Side-chain substitutions in an antibody Fv modelled against ribosomal protein bS6

A binder to this site on the bacterial small ribosomal subunit protein bS6 faces a mixed chemical problem. The surface is mostly β-strand, with aliphatic and aromatic side chains lying among acidic and basic ones. An antibody must cover the nonpolar groups without leaving nearby charges or backbone groups stripped of water and unpaired.

The target sequence is: MRKYEGMIIIDPKLEEEKIKEKIEDVKKIIEKKGKIEKIDEWGKRQLAYPIKKREEGYYLVIEFEADGSVIQDLRKHMDIGTDYLRYMFIRR

The starting Fv is: VH: QVQLVQSGAEVKKPGSSVKVSCKASGGSFSLSLISWVRQAPGQGLEWMGGIYVIMGEPNYAQKFQGRVTITADESTSTAYMELSSLRSEDTAVYYCARRILRYENGKLSVIWGQGTMVTVSS VL: DIQMTQSPSTLSASVGDRVTITCRASQSVSIYLAWYQQKPGKAPKLLIYKASSLASGVPSRFSGSGSGTEFTLTISSLQPDDFATYYCQQDYAFPFTFGGGTKVEIK

Computed backbone of the complex, before any changes:
Amino acid sequence: MRKYEGMIIIDPKLEEEKIKEKIEDVKKIIEKKGKIEKIDEWGKRQLAYPIKKREEGYYLVIEFEADGSVIQDLRKHMDIGTDYLRYMFIRR
Amino acid sequence: QVQLVQSGAEVKKPGSSVKVSCKASGGSFSLSLISWVRQAPGQGLEWMGGIYVIMGEPNYAQKFQGRVTITADESTSTAYMELSSLRSEDTAVYYCARRILRYENGKLSVIWGQGTMVTVSS
Amino acid sequence: DIQMTQSPSTLSASVGDRVTITCRASQSVSIYLAWYQQKPGKAPKLLIYKASSLASGVPSRFSGSGSGTEFTLTISSLQPDDFATYYCQQDYAFPFTFGGGTKVEIK
Repeated sequence: MRKYEGMIIIDPKLEEEKIKEKIEDVKKIIEKKGKIEKIDEWGKRQLAYPIKKREEGYYLVIEFEADGSVIQDLRKHMDIGTDYLRYMFIRR
Repeated sequence: QVQLVQSGAEVKKPGSSVKVSCKASGGSFSLSLISWVRQAPGQGLEWMGGIYVIMGEPNYAQKFQGRVTITADESTSTAYMELSSLRSEDTAVYYCARRILRYENGKLSVIWGQGTMVTVSS
Repeated sequence: DIQMTQSPSTLSASVGDRVTITCRASQSVSIYLAWYQQKPGKAPKLLIYKASSLASGVPSRFSGSGSGTEFTLTISSLQPDDFATYYCQQDYAFPFTFGGGTKVEIK
């Protein structure tokens, strides 16, 4: 079990209900192999540069504890399609 | 306790560079937005640039683009701001400010360093 | 860059007065507007974030309102500790620009 921190940027054009669904998807993946300590949603903000033709992103930060293999599971999920604009995870 | 401690005052000649450090303690350094803000004597606050530490990509105000470099070293919990080609107009107090991206009790926390006086004179 | 225009630049007031300071953005910043208080020789202190949310330890006589391009900071009954310079800052878009400041002085 390792402690992780992350920032995730979700497509701001998604409906609010869909954004919540994308957050729940991340939570479910983590909870199979660990536990979430905290999620803080920062909301829509302008991106430093356009990503997938979006000028805004829906930002959130996350802290969790999980088996290290979870990072690959998260990347595999978030790299499919265009709903997640960008993400970064680090191990503590 | 969450603190930001900056390096000491500096006197510089025109044309030189200065590098100011900002050491963070407490909380997660990675989940921080570190901003650099300066204030010339008797003047207002001027945002120079900032970095979401976890993303590693700085952003700069256009006025400083090309002269300022902002970095963060996660291993030492220290952010740096380097300003090159100094002029007398760069004489100011330089602050680092840390926005903690994890809310505490549902509230945003912003911590400021004590400021670093940089004097540019010949 | 989003310009933040703050008014008035200087304000004279007495203890007990209601004080209102305004901040205008050159384009919409949604609700992402903060207010800071600064006393001479000290770093700024966060008062308000997200236009109207009160920071920890800030007295309830401070309040903020607005969205989009127009924002206000109100001090309902000015206290001796409130004589300071106040700055707005948008944190919607880089660069996170400040207003020019409002100095609140004793009348």

All structures and effects on binding are computed, judged from predicted interfaces rather than measured. Numbering runs sequentially along each chain, not by an antibody convention. Fv residues are labelled heavy or light, and all others belong to the target.

In the starting model, CDR-H1 meets Glu5, Val61 and Glu63, and CDR-H2 covers Met7, Ile9, Met88 and Ile90. CDR-H3 lies over Lys38, Asp40 and Trp42, while the light chain follows the stretch from Lys44 to Ala48. Each mutant is built on the best design so far and compared with it.

The heavy Asn59→Phe mutant in CDR-H2, modelled with the target, is seemingly no different as a binder. The asparagine only grazes Ala48, whereas the ring rests against it, and light Phe94 gains contact with Leu47. A little more nonpolar contact at this loop apparently counts for little, and the asparagine stays.

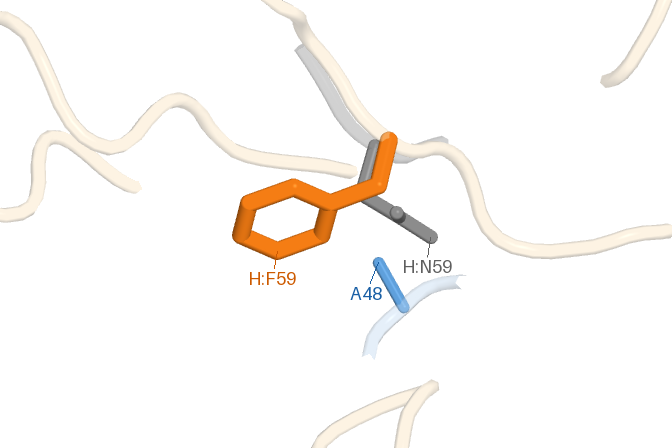
Heavy Asn59→Phe beside Ala48, with the old side chain in gray, the new one in orange and the target in blue. Only one of the repeated predictions is pictured each time, with dashes for its possible hydrogen bonds; the text counts only contacts that most of the models share.

For light Ala93→Asn in CDR-L3, the prediction is that binding deteriorates. Both side chains lie against Gln46, and neighbouring light Phe94 gains a backbone hydrogen bond to that residue. The contacts do not explain the loss, although an amide that finds no hydrogen-bond partner may be costly to bury. Alanine is retained.

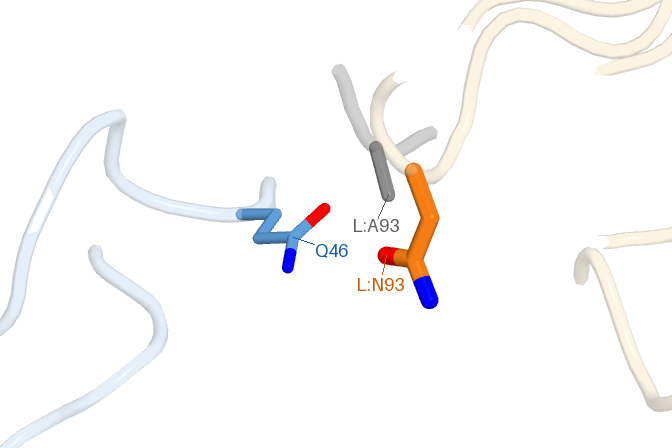
Light Ala93→Asn beside Gln46.

Heavy Tyr52→Phe in CDR-H2 seems to enhance predicted affinity. The tyrosine contacts Met7, while the phenylalanine also reaches Trp42 and Tyr59. Removing the hydroxyl plausibly lets the ring settle among these largely nonpolar side chains. The gain comes even though heavy Leu101 loses its backbone hydrogen bond to Trp42, heavy Leu108 draws away from that residue, and light Asp91 loses its salt bridge with Arg45. This mutant becomes the best design so far.

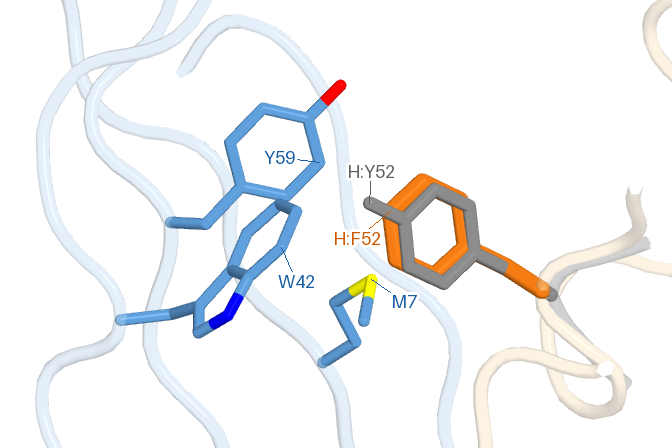
Heavy Tyr52→Phe with Met7, Trp42 and Tyr59.

In silico, light Asp91→Thr in CDR-L3 should lower affinity sharply. The aspartate residue makes a backbone hydrogen bond with Arg45, whereas the threonine merely brushes Trp42, and the Fv shifts on the target. New salt bridges join heavy Glu57 to Arg45 and heavy Arg99 to Asp40, but heavy Ile54, Leu101 and Arg102 lose contact with Gly6, Trp42 and Lys38, respectively. The aspartate may help fix the orientation of the Fv, and it is kept.

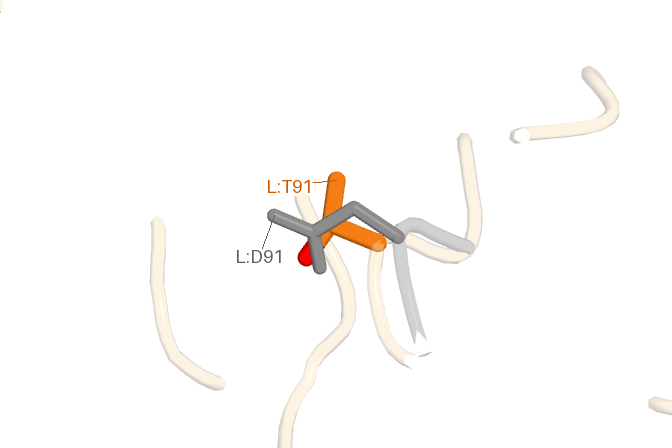
Light Asp91→Thr, with the old binder laid onto the new pose and no target residue close enough to be drawn.

The Fv carrying heavy Met55→Phe in CDR-H2 and heavy Tyr103→Arg in CDR-H3 is predicted to underperform the best design so far. The phenylalanine covers the same residues as the methionine: Met7, Ile9, Arg86, Tyr87 and Met88. The arginine keeps the tyrosine's backbone hydrogen bonds to Lys38 and Asp40, and adds a salt bridge with Asp40 and a hydrogen bond to the Glu41 backbone. These contacts do not account for the decline, which cannot be assigned to either substitution alone. Neither is adopted here.

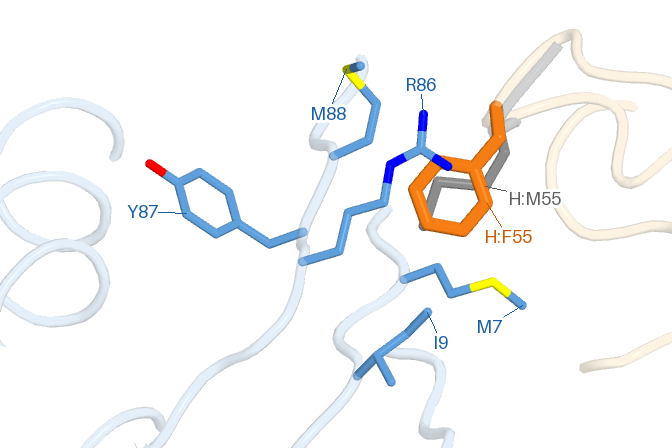
Heavy Met55→Phe with Met7, Ile9, Arg86, Tyr87 and Met88.

The heavy Leu31→Arg mutant in CDR-H1 is expected to bind much more weakly. Leucine sits against Val61 and the flanking Glu5 and Glu63, but with arginine the Fv cannot be placed reliably on the target. Although the glutamates might seem to invite a cation, the position probably needs a compact nonpolar group over the valine. Leucine remains.

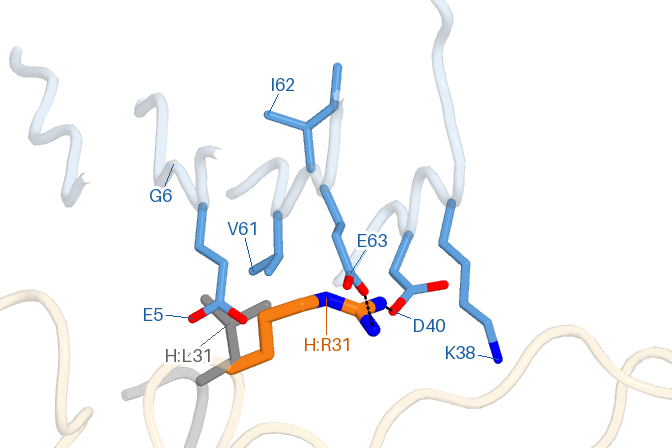
Heavy Leu31→Arg in the region of Glu5, Lys38, Asp40, Val61 and Glu63.

Modelled in the complex, the heavy Arg99→Tyr mutant in CDR-H3 is seemingly a stronger binder. Both residues lie against Trp42, so the change is in the chemistry of the contact. A neutral ring may suit the indole better here, and it removes a positive charge that sat near Arg45 in the starting model. The tyrosine is carried forward.

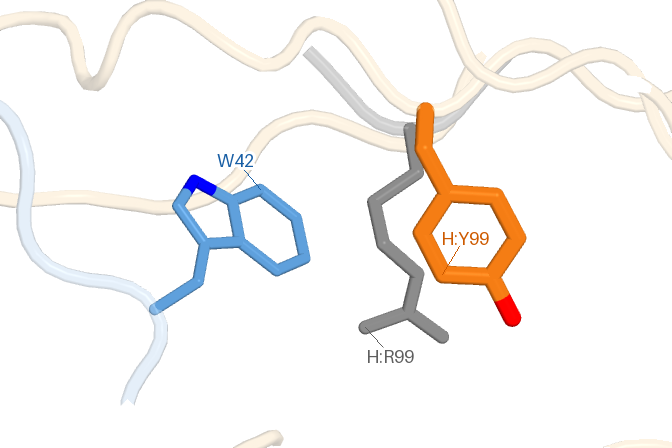
Heavy Arg99→Tyr against Trp42.

For heavy Met55→Phe combined with heavy Leu108→Gln in CDR-H3, the computed result is that binding improves. In this background the methionine contacts Met7, Arg86 and Met88, and the phenylalanine extends that coverage to Ile9 and Tyr87. The leucine only skims Trp42, as does the glutamine, which also lightly meets Arg45. Light Phe94 gains contact with Ala48. Fuller coverage by the ring and a polar group at the margin are both plausible benefits, but neither is tested alone. Both substitutions enter the best design so far.

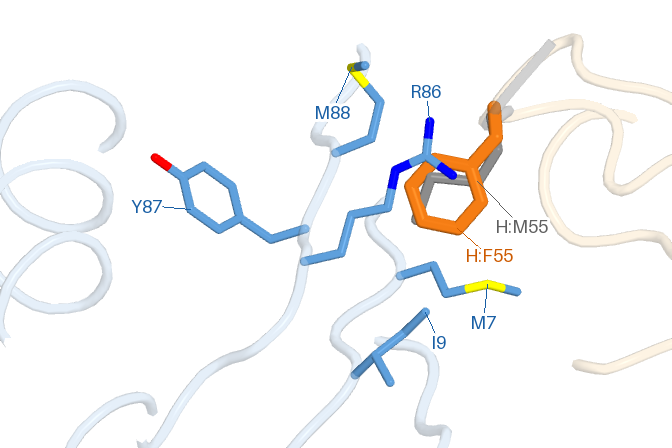
Heavy Met55→Phe among Met7, Ile9, Arg86, Tyr87 and Met88.

Light Phe94→Tyr in CDR-L3 seems to diminish modelled affinity greatly. The tyrosine keeps the contact with Ala48, adds Leu47 and makes a backbone hydrogen bond to Gln46. Across the interface, heavy Arg102 moves from Glu63 toward Ile39, heavy Phe55 leaves Tyr87, and heavy Tyr103 loses its backbone hydrogen bond to Asp40. Accommodating the hydroxyl may therefore disturb the heavy chain's fit, and phenylalanine is retained.

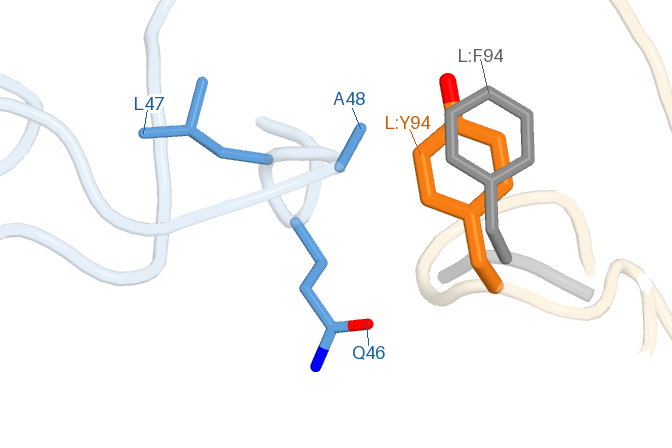
Light Phe94→Tyr with Gln46, Leu47 and Ala48.

In silico, light Tyr32→Glu in CDR-L1 should lower affinity considerably. The tyrosine lies along Gly43, Lys44 and Arg45 and hydrogen-bonds to the Lys44 backbone. The glutamate forms a salt bridge with Arg45 but gives up the rest. Heavy Arg102 also exchanges Glu63 for Asp40 as its ionic partner, and heavy Phe55 leaves Tyr87. An ion pair appears to be a poor replacement for a ring fitted along the strand, so the tyrosine stays.

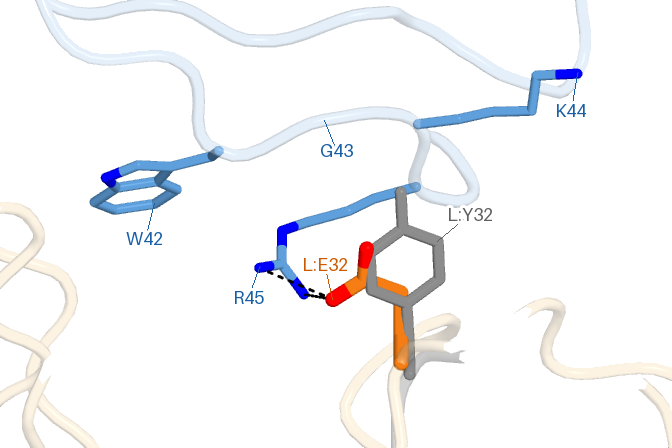
Light Tyr32→Glu with Trp42, Gly43, Lys44 and Arg45.

The Fv carrying light Ala93→Asn, now in the updated background, is predicted to fall far below the best design so far. The asparagine again touches Gln46, as alanine does, but adjacent light Tyr92 loses its packing against Gln46 and Glu56. Heavy Glu57 gains contact with Tyr49. The losses in both backgrounds suggest that a small side chain suits this part of the loop, and alanine is again kept.

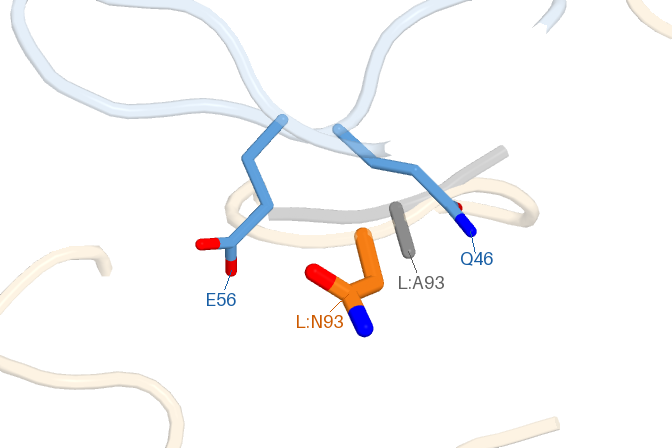
Light Ala93→Asn with Gln46 and Glu56.

The heavy Ser30→His mutant in CDR-H1 is expected to bind on a par with the best design so far. The histidine preserves the serine's contact with Ile90 and also reaches Glu5, forming a hydrogen bond. Meanwhile, the charge of heavy Arg102 comes close to that of Lys38, and the repulsion may offset any gain. The serine is left in place.

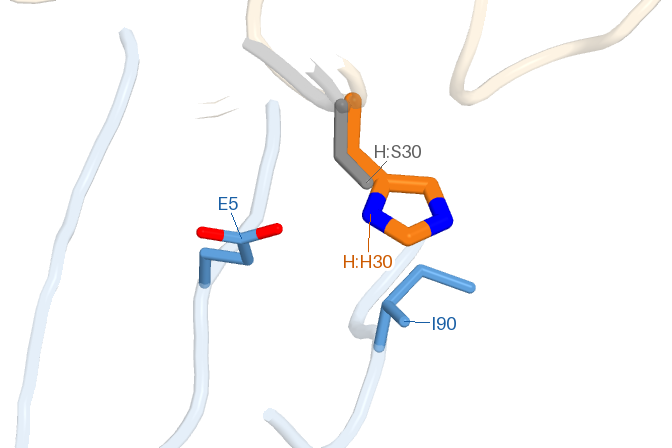
Heavy Ser30→His with Glu5 and Ile90.

The mutant with heavy Phe52→Asp and heavy Asn59→Ile, modelled with the target, is seemingly a far weaker binder. No dependable binding arrangement emerges, so there are no new contacts to interpret. Placing a carboxylate where the ring met Met7, Trp42 and Tyr59 is the likelier cause, since heavy position 59 only grazes Ala48 and tolerated phenylalanine earlier. The substitutions are not separated, however, and both are discarded.

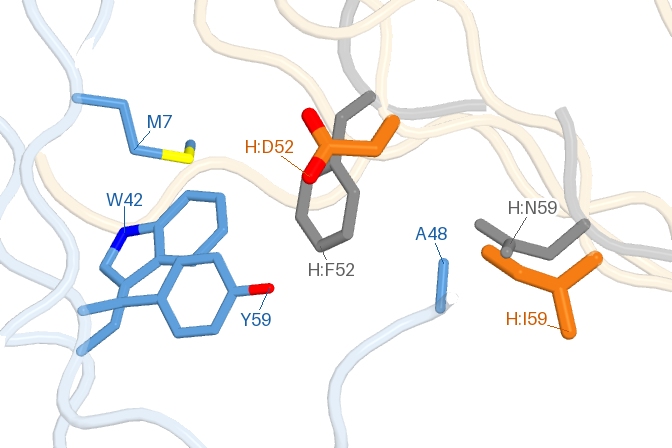
Heavy Phe52→Asp and heavy Asn59→Ile with Met7, Trp42, Ala48 and Tyr59.

For light Tyr32→Trp, the prediction is that binding deteriorates severely. The indole keeps the Arg45 contact and a hydrogen bond to the Lys44 backbone, but rests against Trp42 instead of Gly43 and Lys44. Light Phe96 loses Trp42, heavy Tyr103 gains it, and heavy Leu101 moves from Val61 to Met7. The larger ring may crowd this region. Together with the glutamate result, this suggests that tyrosine's particular shape matters, and it is retained.

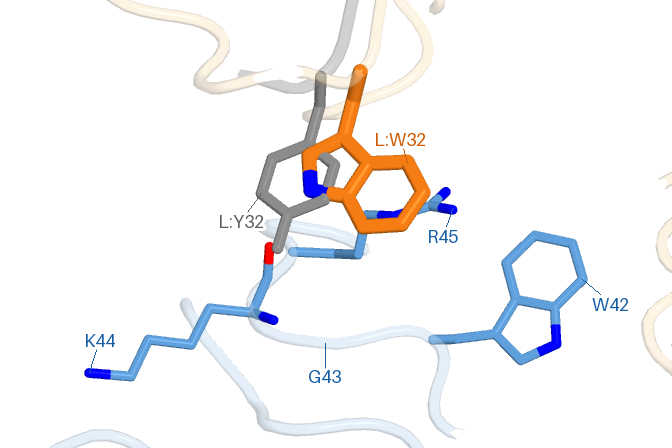
Light Tyr32→Trp with Trp42, Gly43, Lys44 and Arg45.

Heavy Arg102→Gly in CDR-H3, together with light Tyr92→Phe in CDR-L3, seems to diminish computed affinity. Glycine makes a backbone hydrogen bond to Asp40 but forfeits the arginine's contact with Lys38 and salt bridge with Glu63. Phenylalanine preserves the tyrosine's packing and its backbone pairing with Gln46, but cannot hydrogen-bond to Glu56. Contacts from heavy Phe55 to Tyr87, heavy Tyr103 to the Glu41 backbone and light Phe96 to Trp42 also lapse. Either substitution could be responsible, and neither is kept.

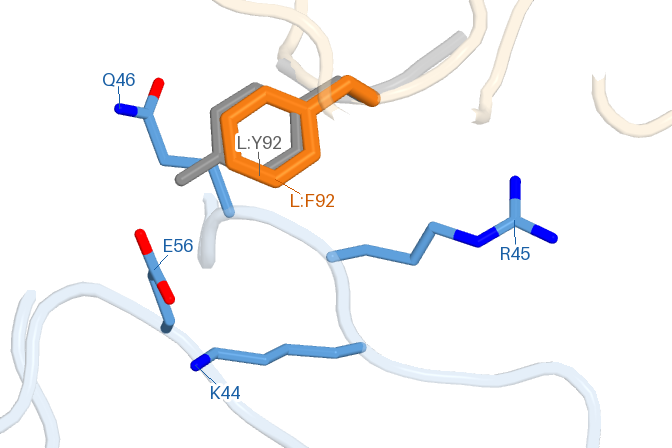
Light Tyr92→Phe with Lys44, Arg45, Gln46 and Glu56.

In silico, the reversion heavy Phe52→Tyr should lower affinity. The tyrosine still meets Met7 and Tyr59 but no longer reaches Trp42. Light Phe96 also loses Trp42, and light Lys50 approaches the like charge of Arg45. This mirrors the earlier forward substitution and supports the inference that a hydroxyl fits poorly here. Phenylalanine stays.

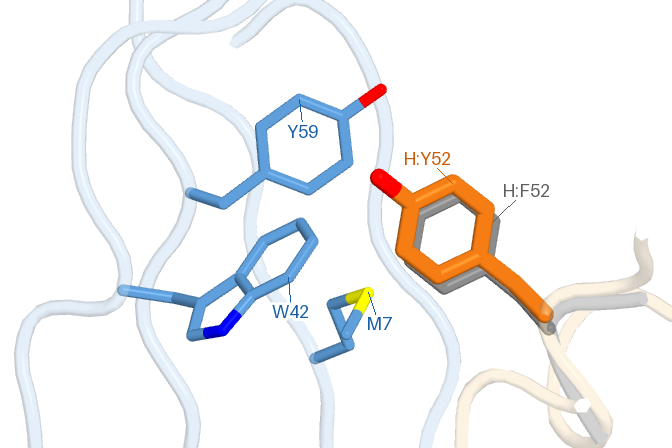
Heavy Phe52→Tyr with Met7, Trp42 and Tyr59.

The best design overall carries heavy Tyr52→Phe, Met55→Phe, Arg99→Tyr and Leu108→Gln, with the light chain unchanged. Its interface is modelled with confidence, and it is predicted to bind far better than the starting Fv.

Its sequence is: VH: QVQLVQSGAEVKKPGSSVKVSCKASGGSFSLSLISWVRQAPGQGLEWMGGIFVIFGEPNYAQKFQGRVTITADESTSTAYMELSSLRSEDTAVYYCARYILRYENGKQSVIWGQGTMVTVSS VL: DIQMTQSPSTLSASVGDRVTITCRASQSVSIYLAWYQQKPGKAPKLLIYKASSLASGVPSRFSGSGSGTEFTLTISSLQPDDFATYYCQQDYAFPFTFGGGTKVEIK

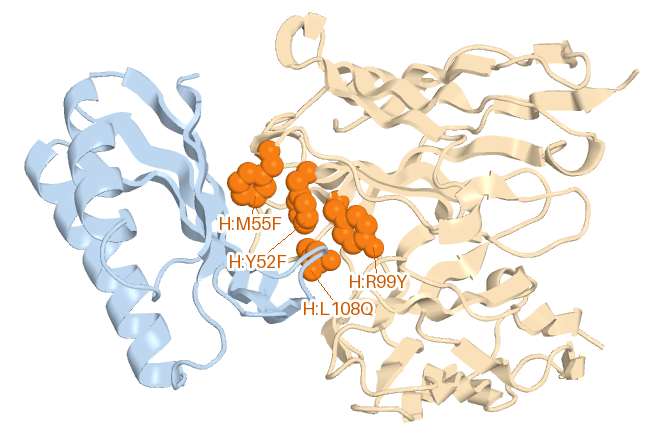
The final complex, with the target in pale blue, the Fv in pale orange and the side chains that differ from the start as orange spheres.

The predictions favor a largely nonpolar core around Trp42 and Met7, with phenylalanine at heavy 52 and tyrosine at heavy 99, supported by heavy Leu33, heavy Leu101 and light Phe96. Heavy Leu31 covers Val61, and heavy Ile54 and Phe55 cover the patch around Met88, although the phenylalanine is favored only in combination with heavy Gln108. Along the stretch from Gly43 to Ala48, they favor tyrosine at light 32, aspartate at light 91, a small alanine at light 93 and phenylalanine at light 94. The polar links from heavy Arg102 to Glu63 and light Tyr92 to Glu56 appear worth keeping, though they are tested only together. Heavy positions 30 and 59 seem more tolerant.

The predictions disfavor arginine at heavy 31, probably a charge at heavy 52, a hydroxyl on the ring at heavy 52 or light 94, and extra bulk at light 32 or 93. On this surface, they reward preserving the fit of the whole interface more than adding a local salt bridge or hydrogen bond.